The target is photosystem II extrinsic protein V from Limnospira maxima. Its binding site is a mostly helical surface where lysines and glutamines sit beside small hydrophobic patches.

Target sequence: LTEELRTFPINAQGDTAVLSLKEIKKGQQVFNAACAQCHALGVTRTNPDVNLSPEALALATPPRDNIAALVDYIKNPTTYDGFVEISELHPSLKSSDIFPKMRNISEDDLYNVAGYILLQPKVRGEQWG

The starting design is an 86-residue minibinder: GPFSLERAKRVIGKYGEMAGGEAQRIADEDVGLLTNPLEVVRLMDRVIDADLAARSDAEVTDRDLEIAFEFDEVYAEALRAAEAAQ

The two are predicted to dock like this:
């Protein structure tokens, strides 16, 4: 798994970051603990029309195909068109009383899980999403 | 694919052998006791937690990630199977 494959956009401005192998593995742990119930292998069980494929993330409003945007989503989840905040229905840092697995999610955890999500289509292809 | 307890046991064992230490001990002791998908999910959580607590960045390799991706596939299958049984 080359450094190139572990390089991801961190924002919409074209800046990038490289995640280490352990950061990706920490992202796996966070994903399994907090996300995989609904999103295992990049699907969205509660709304199968919108998944975690690169295409679906890019077409979200705002686009969610970079680390900062994914981190923001987990902090402030919205509908796919961006109009309605949905923290009562989707796990988030705001709704940890409803979704207790979110209580101990750190900023590093958010960074790592975002990188894990963006890595998966590069290594799994169409088997992700 | 569909959940397979036999595949889950092999993948957990492979992960434990790769990780070593406490993760390996947990996998070796408990993998044979697994009977259902929810138990698989819970053991997989314990194994990866032990691994991340024990190993530094320098000890994580490309083999770790290859095994981790297969681990994730089994985890997803087990979650779906556990939900269907509940």
């Amino acid at each position: 798994l080359t450094e190139e494959l572990r390089t991801f956009p961190i924002n919409a401005q074209g800046d990038t970051a490289v995640l280490s192998l352990k950061e990706i593995k920490k992202g796996q742990q966070v994903f399994n603990a907090a996300c995989a119930q609904c999103h295992a292998l990049g699907v969205t069980r509660t709304n199968p029309d919108v998944n975690l494929s690169p295409e679906a993330l890019a077409l979200a409003t705002p686009p969610r195909d970079n680390i900062a945007a994914l981190v923001d989503y987990i902090k402030n989840p919205t509908t796919y068109d961006g109009f309605v905040e949905i923290s009562e229905l989707h796990p988030s840092l705001k709704s940890s009383d409803i979704f207790p697995k979110m209580r101990n999610i750190s900023e590093d955890d958010l960074y790592n899980v975002a990188g894990y999500i963006l890595l998966q289509p590069k290594v799994r292809g169409e088997q992700w999403g | 694919g569909p959940f397979s307890l036999e595949r889950a046991k092999r993948v957990i064992g492979k992960y434990g052998e790769m990780a070593g230490g406490e993760a390996q001990r947990i996998a070796d002791e408990d993998v044979g006791l697994l009977t259902n998908p929810l138990e698989v999910v819970r053991l997989m959580d314990r194994v990866i937690d032990a691994d991340l607590a024990a190993r530094s960045d320098a000890e994580v390799t490309d083999r770790d990630l290859e095994i981790a991706f297969e681990f994730d596939e089994v985890y997803a299958e087990a979650l779906r199977a556990a939900e269907a049984a509940q």

Every structure and binding effect described here is computed, not measured. Each candidate is compared with the reference, the best design so far, and replacements are always in the binder.

Where does a candidate with D57N, D72R and R80V land relative to the start? Loop residue D57 touches target K22. In helix 4, D72 hydrogen-bonds to target Q28, N32 and Y116 and pairs with R124, while the binder's R80 only grazes the surface.

Far below it, in the prediction. No reliable pose emerges, so contacts cannot explain the loss, though an arginine at 72 could plausibly repel target R124.

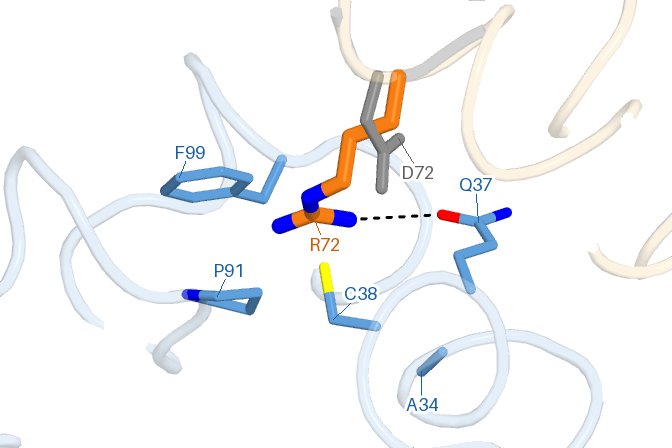
D72R with the old binder overlaid on the new pose, showing the old side chain in gray, the new in orange, and target residues including Q37, P91 and F99 in blue. Throughout, dashed lines are the polar contacts of just the one model drawn; the text follows the consensus of the predictions, so the two can differ.

Would L52N, D72V and R80Y help or hurt? L52, in helix 3, lies against target K22, K25, K26 and Q29, while the binder's D72 holds its polar network and R80 sits at the fringe.

They help predicted binding greatly, and this becomes the reference. N52 hydrogen-bonds to the side chain and backbone of target Q29, V72 rests on target Q28, and Y80 meets target R45. Asparagine may suit its polar neighbor, but no replacement can be credited alone.

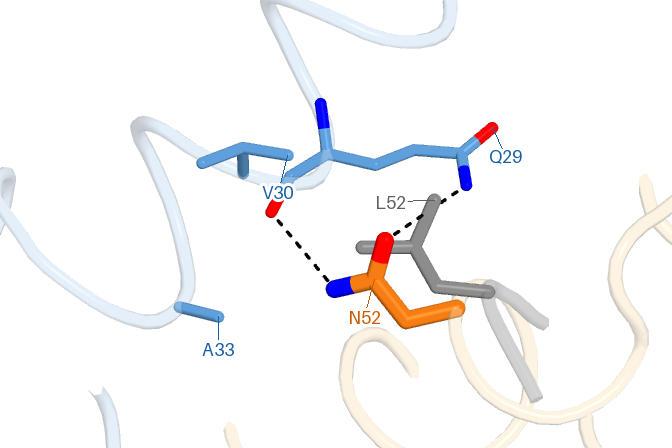
L52N near target Q29, V30 and A33, with the old binder overlaid on the new pose.

If the reference acquires N52L, V60D and Y75F, which way does binding move? N52 bonds to target Q29, loop residue V60 nestles against target L21, K22 and K25, and Y75 touches target A36.

Sharply downward, the prediction says. L52 contacts target Q29, V30 and A33 without hydrogen bonds, D60 pairs with target K25 but leaves L21 and K22, and F75 touches target A36 and Q37. Losing either the asparagine's bonds or the valine's packing could be responsible.

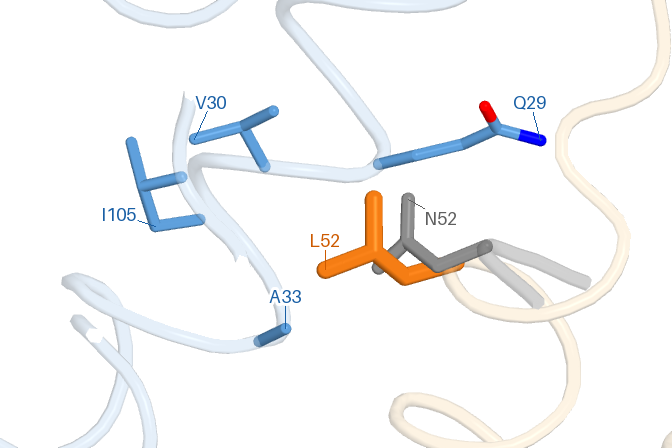
N52L beside target Q29, V30, A33 and I105.

Where does E39S land, changing a helix 3 residue with no lasting target contact?

On par in predicted binding. Serine makes no stable contact either, which probably explains the indifference, and the reference stays.

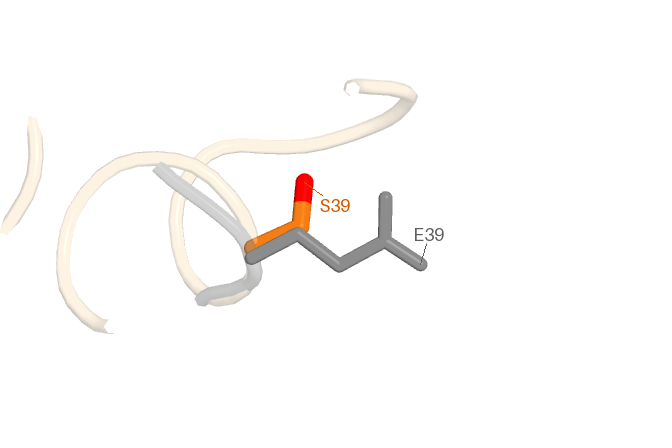
E39S, with no target residue close enough to draw.

Would E59D, A68E and V72D help or hurt? Loop residue E59 pairs with target K22. In helix 4, A68 sits against target K25 and Q28, and V72 against target Q28.

They are predicted to hurt badly. D59 keeps its salt bridge, E68 adds one to target K25, and D72 bonds to target Q28, N32 and Y116. However, the binder's Y15 and M18 lose hold of target K25, so the larger glutamate may disturb that lysine's surroundings.

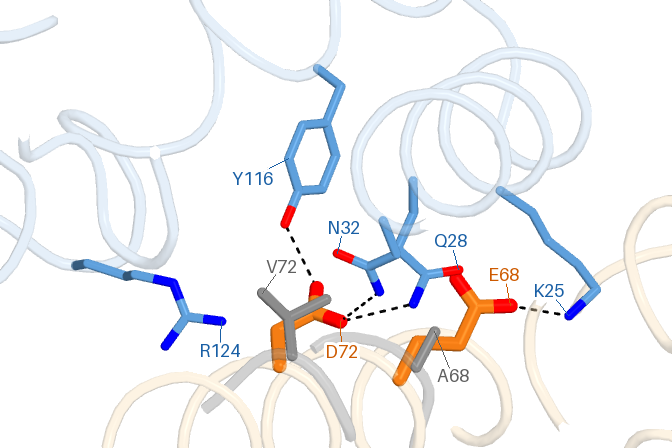
V72D and A68E among target K25, Q28, N32, Y116 and R124.

Which way would binding move with S56E, T61M and L65Y? In the loop, S56 makes a backbone hydrogen bond with target K26 and T61 skims target L21. In helix 4, L65 fits against target L1, L21, I24 and K25.

Steeply downward, by prediction, and no trustworthy pose remains to inspect. Tyrosine might fit the leucine's space poorly, but the loop replacements could also contribute.

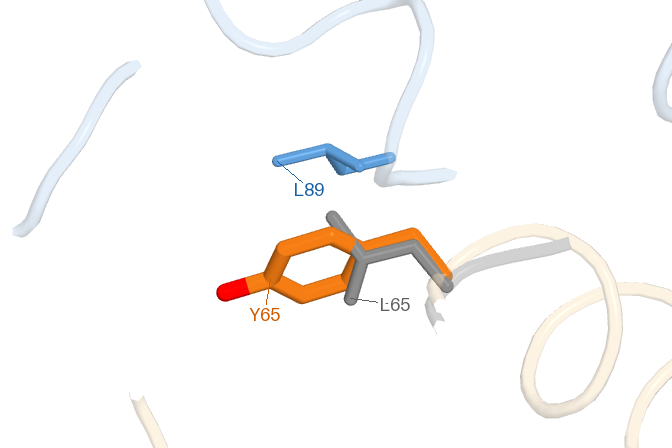
L65Y near target L89, with the old binder overlaid on the new pose.

Where does R55Q fall, given that this loop arginine only brushes target N104?

Level with the reference in the prediction, so it is not kept. Glutamine just grazes target K26, apparently trading one marginal contact for another.

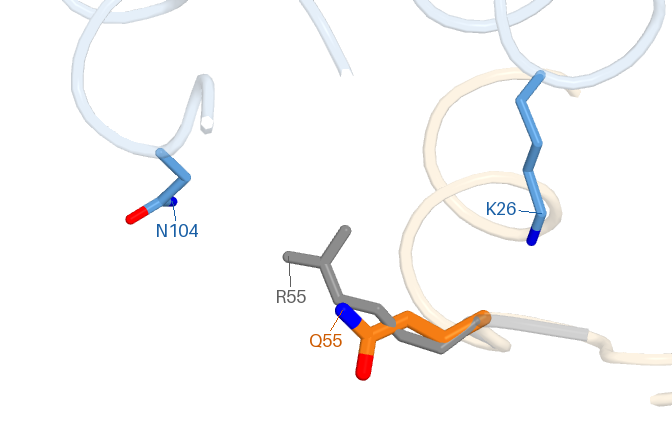
R55Q with target K26 and N104.

Would N52F help or hurt, giving up the asparagine's hydrogen bonds to target Q29?

It helps predicted binding slightly and becomes the reference. The ring spreads across target Q29, V30, A33 and N104. Leucine in the earlier candidate falls short of N104, so reach and shape may matter more than hydrophobicity alone.

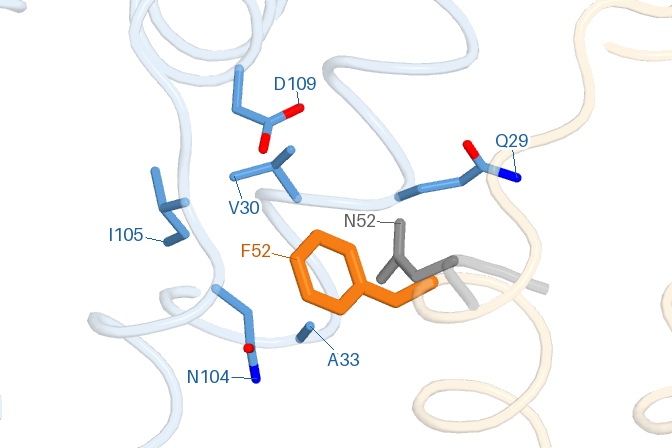
N52F against target Q29, V30, A33 and N104.

Suppose the reference gains D62I, replacing a helix 4 aspartate that bonds to the backbone of target L1. Where does binding go?

Probably nowhere: the prediction is flat and the reference stands. Isoleucine leans on target L1, perhaps offsetting the lost hydrogen bond.

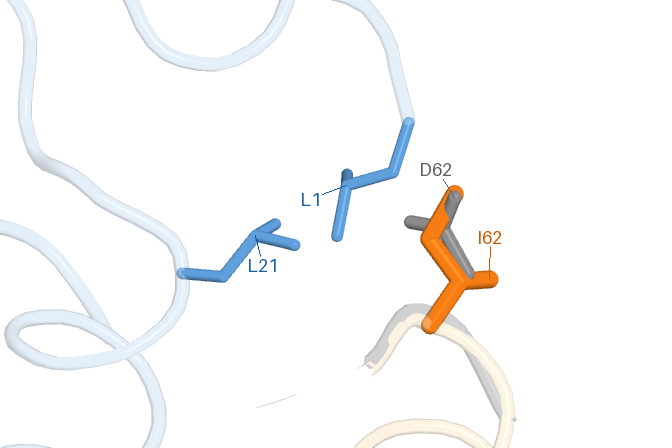
D62I beside target L1 and L21.

Where does V72D land on its own? The valine now touches target A40.

Slightly above the reference in predicted binding, and it is carried forward. The restored aspartate hydrogen-bonds to target Q28, N32 and Y116, donors that seem well placed for a carboxylate. This suggests that the earlier large swings involving valine and aspartate here owe more to the accompanying replacements.

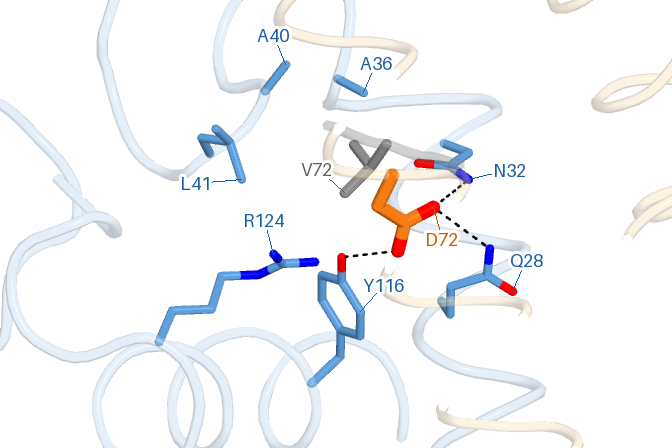
V72D among target Q28, N32, A40, Y116 and R124.

Would A76F help or hurt? This helix 4 alanine tucks against target A40 and L41.

It hurts predicted binding. Phenylalanine keeps those neighbors and adds target F31 and A36, but the binder's Y15 loses target Q28 and its I48 loses target A33. The bulk may shift how the binder sits, outweighing the added packing.

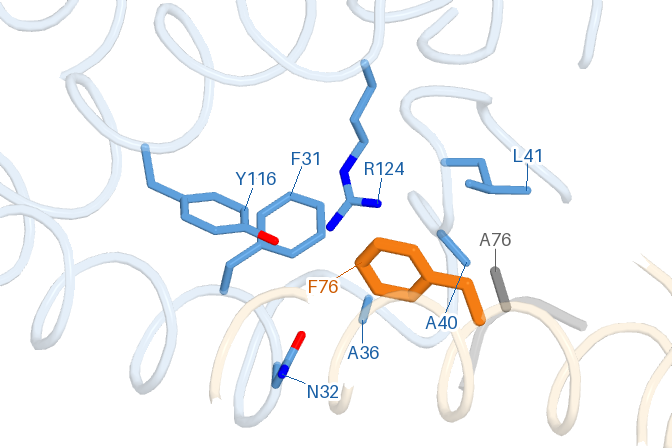
A76F near target F31, A36, A40 and L41.

With D57W, which way would binding move? This loop aspartate has a backbone hydrogen bond with target K22 and a salt bridge to target K26.

It is expected to stay flat, so the reference holds. Tryptophan gives up both and lies on target K25, possibly an even exchange of polar contacts for packing.

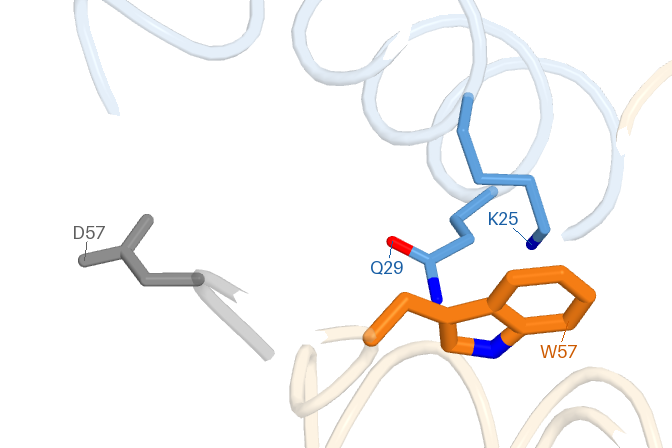
D57W near target K25 and Q29, with the old binder overlaid on the new pose.

Where does A68S land, altering the alanine that sits against target K25 and Q28?

On par, as computed, and it is not adopted. Serine keeps the Q28 contact and hydrogen-bonds to K25, and is probably small enough to fit the same space.

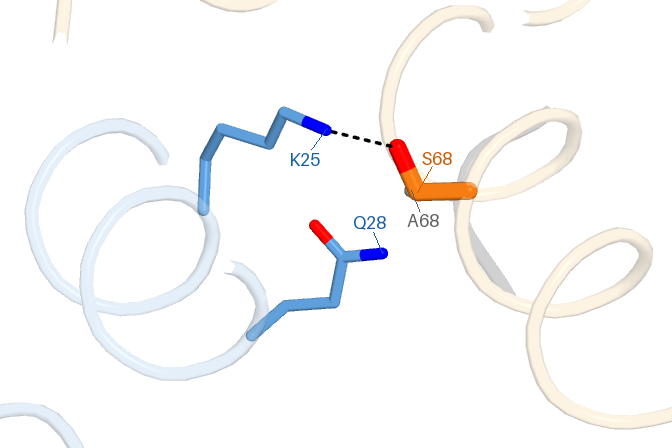
A68S beside target K25 and Q28.

Would D49W help or hurt, removing a helix 3 salt bridge to target K101?

Neither, really, in the prediction, and D49 stays. Tryptophan rests against the same lysine, which may compensate for the missing charge pair.

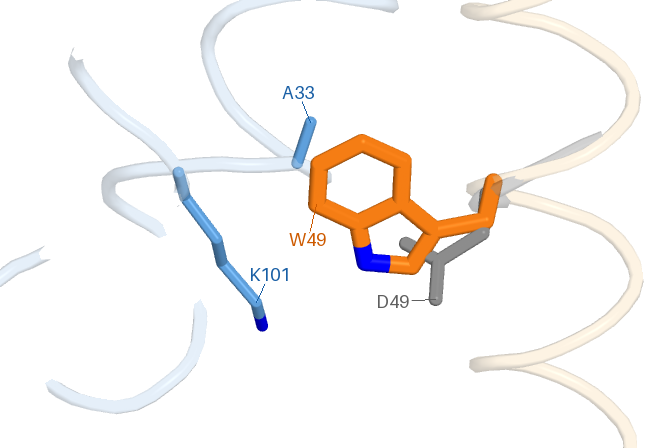
D49W with target A33 and K101.

If L65Q replaces the leucine lodged against target L1, L21, I24 and K25, where does binding head?

Downward, the prediction says. Glutamine touches target L1 and bonds to the backbone of L21 but loses I24 and K25. The binder's F69 also slips off target I24 and Y116. A polar amide seems a poor filler for this largely hydrophobic patch.

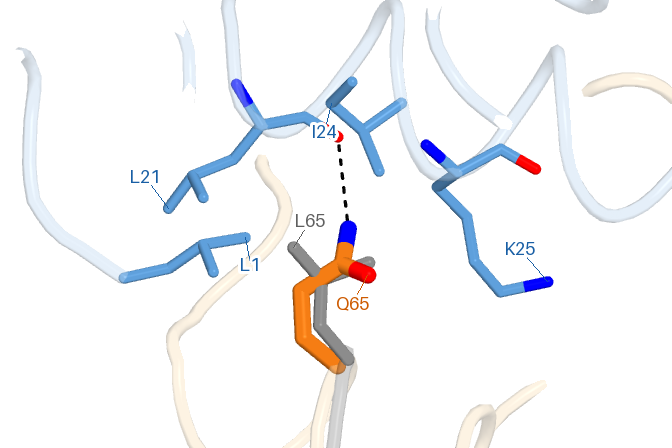
L65Q among target L1, L21, I24 and K25.

Where does a candidate with E17R, D45N and D62E land? E17 in helix 1 has no persistent contact, D45 in helix 3 grazes target Q37, and D62 bonds to the backbone of target L1.

About level in predicted binding, leaving the reference unchanged. Each new residue behaves much like the old one, with glutamate preserving the backbone bond, which likely explains the tie.

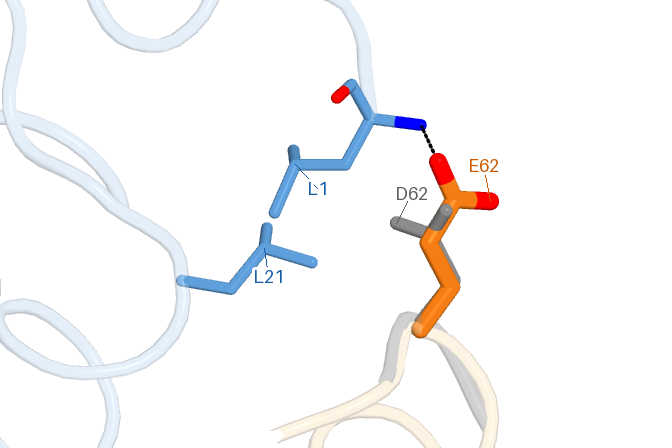
D62E beside target L1 and L21.

Would G32H, D45Q and Y80R help or hurt? Neither G32 in helix 2 nor Y80 holds a stable contact in this reference, and D45 only skims target Q37.

Neither, by prediction, and none is kept. H32 stays unengaged, Q45 still skims target Q37, and R80 brushes target L41 and R45. All three positions appear peripheral.

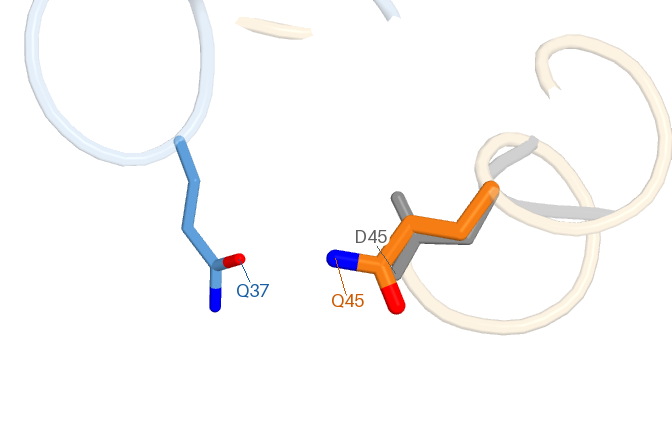
D45Q near target Q37.

Which way would binding move with R55Y, now that this loop arginine pairs with target D109?

Most likely nowhere, as modelled, so R55 remains. Tyrosine hydrogen-bonds to target D109 and lies against it and K26, plausibly standing in for the salt bridge.

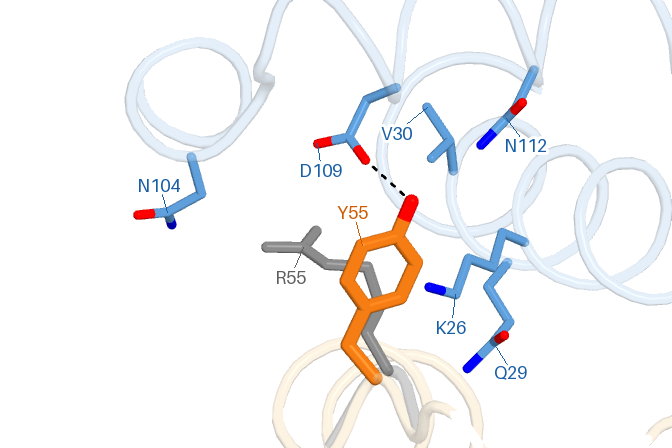
R55Y near target K26, N104 and D109.

Where do L34E, F52Y and L79I land together? Loop residue L34 has no regular partner, F52 covers target Q29, V30, A33, N104 and I105, and L79 in helix 4 makes only glancing contacts.

On par in the prediction, and the reference stays. Y52 still covers target Q29, V30 and A33 and bonds to D109 and the backbone of N104. I79 meets target R45, while the binder's E34 remains free. Keeping an aromatic ring at 52 may be what preserves the fit.

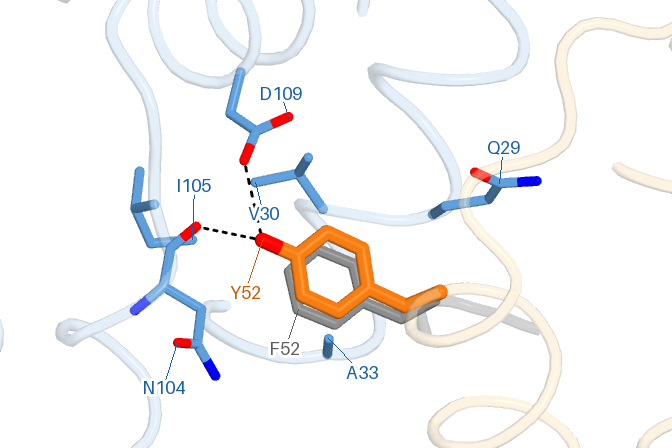
F52Y among target Q29, V30, A33, N104, I105 and D109.

The best design overall is the reference produced by V72D alone. It differs from the start only by L52F and R80Y, yet has far better predicted binding and a confidently modelled interface.

Its sequence is: GPFSLERAKRVIGKYGEMAGGEAQRIADEDVGLLTNPLEVVRLMDRVIDADFAARSDAEVTDRDLEIAFEFDEVYAEALYAAEAAQ

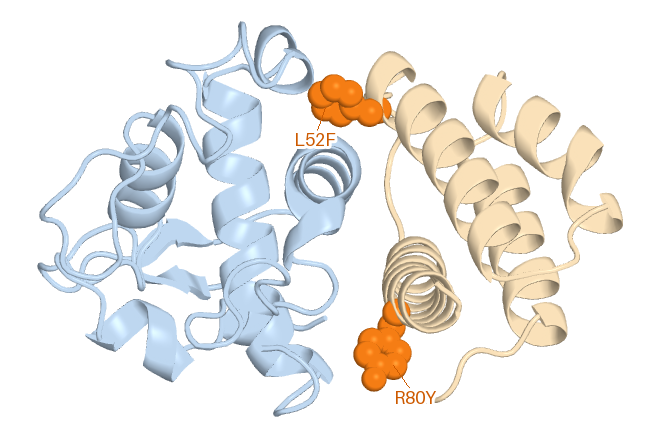
The final complex, with the target in pale blue, the binder in pale orange, and side chains that differ from the start as orange spheres.

The predictions favor an interface carried by the binder's helices 3 and 4. At 52, they prefer phenylalanine spanning target Q29, V30, A33, N104 and I105, with asparagine slightly behind and tyrosine tolerated in combination. At 65, they favor hydrophobic leucine against target L21 and I24. At 72, aspartate bonded to target Q28, N32 and Y116 has a slight edge over valine. Small residues suit the close approaches: alanine at 76, and alanine or serine at 68. The binder's V60 and F69 add hydrophobic packing, though neither is tested alone, while positions 39, 49, 55, 57, 62 and apparently 80 tolerate change.

The clearest things to avoid, by these predictions, are a bulky ring at 76 and a polar amide at 65. Arginine at 72, aspartate at 60, glutamate at 68 and tyrosine at 65 are also suspect, but each appears only alongside other replacements, so its share of the predicted loss is uncertain.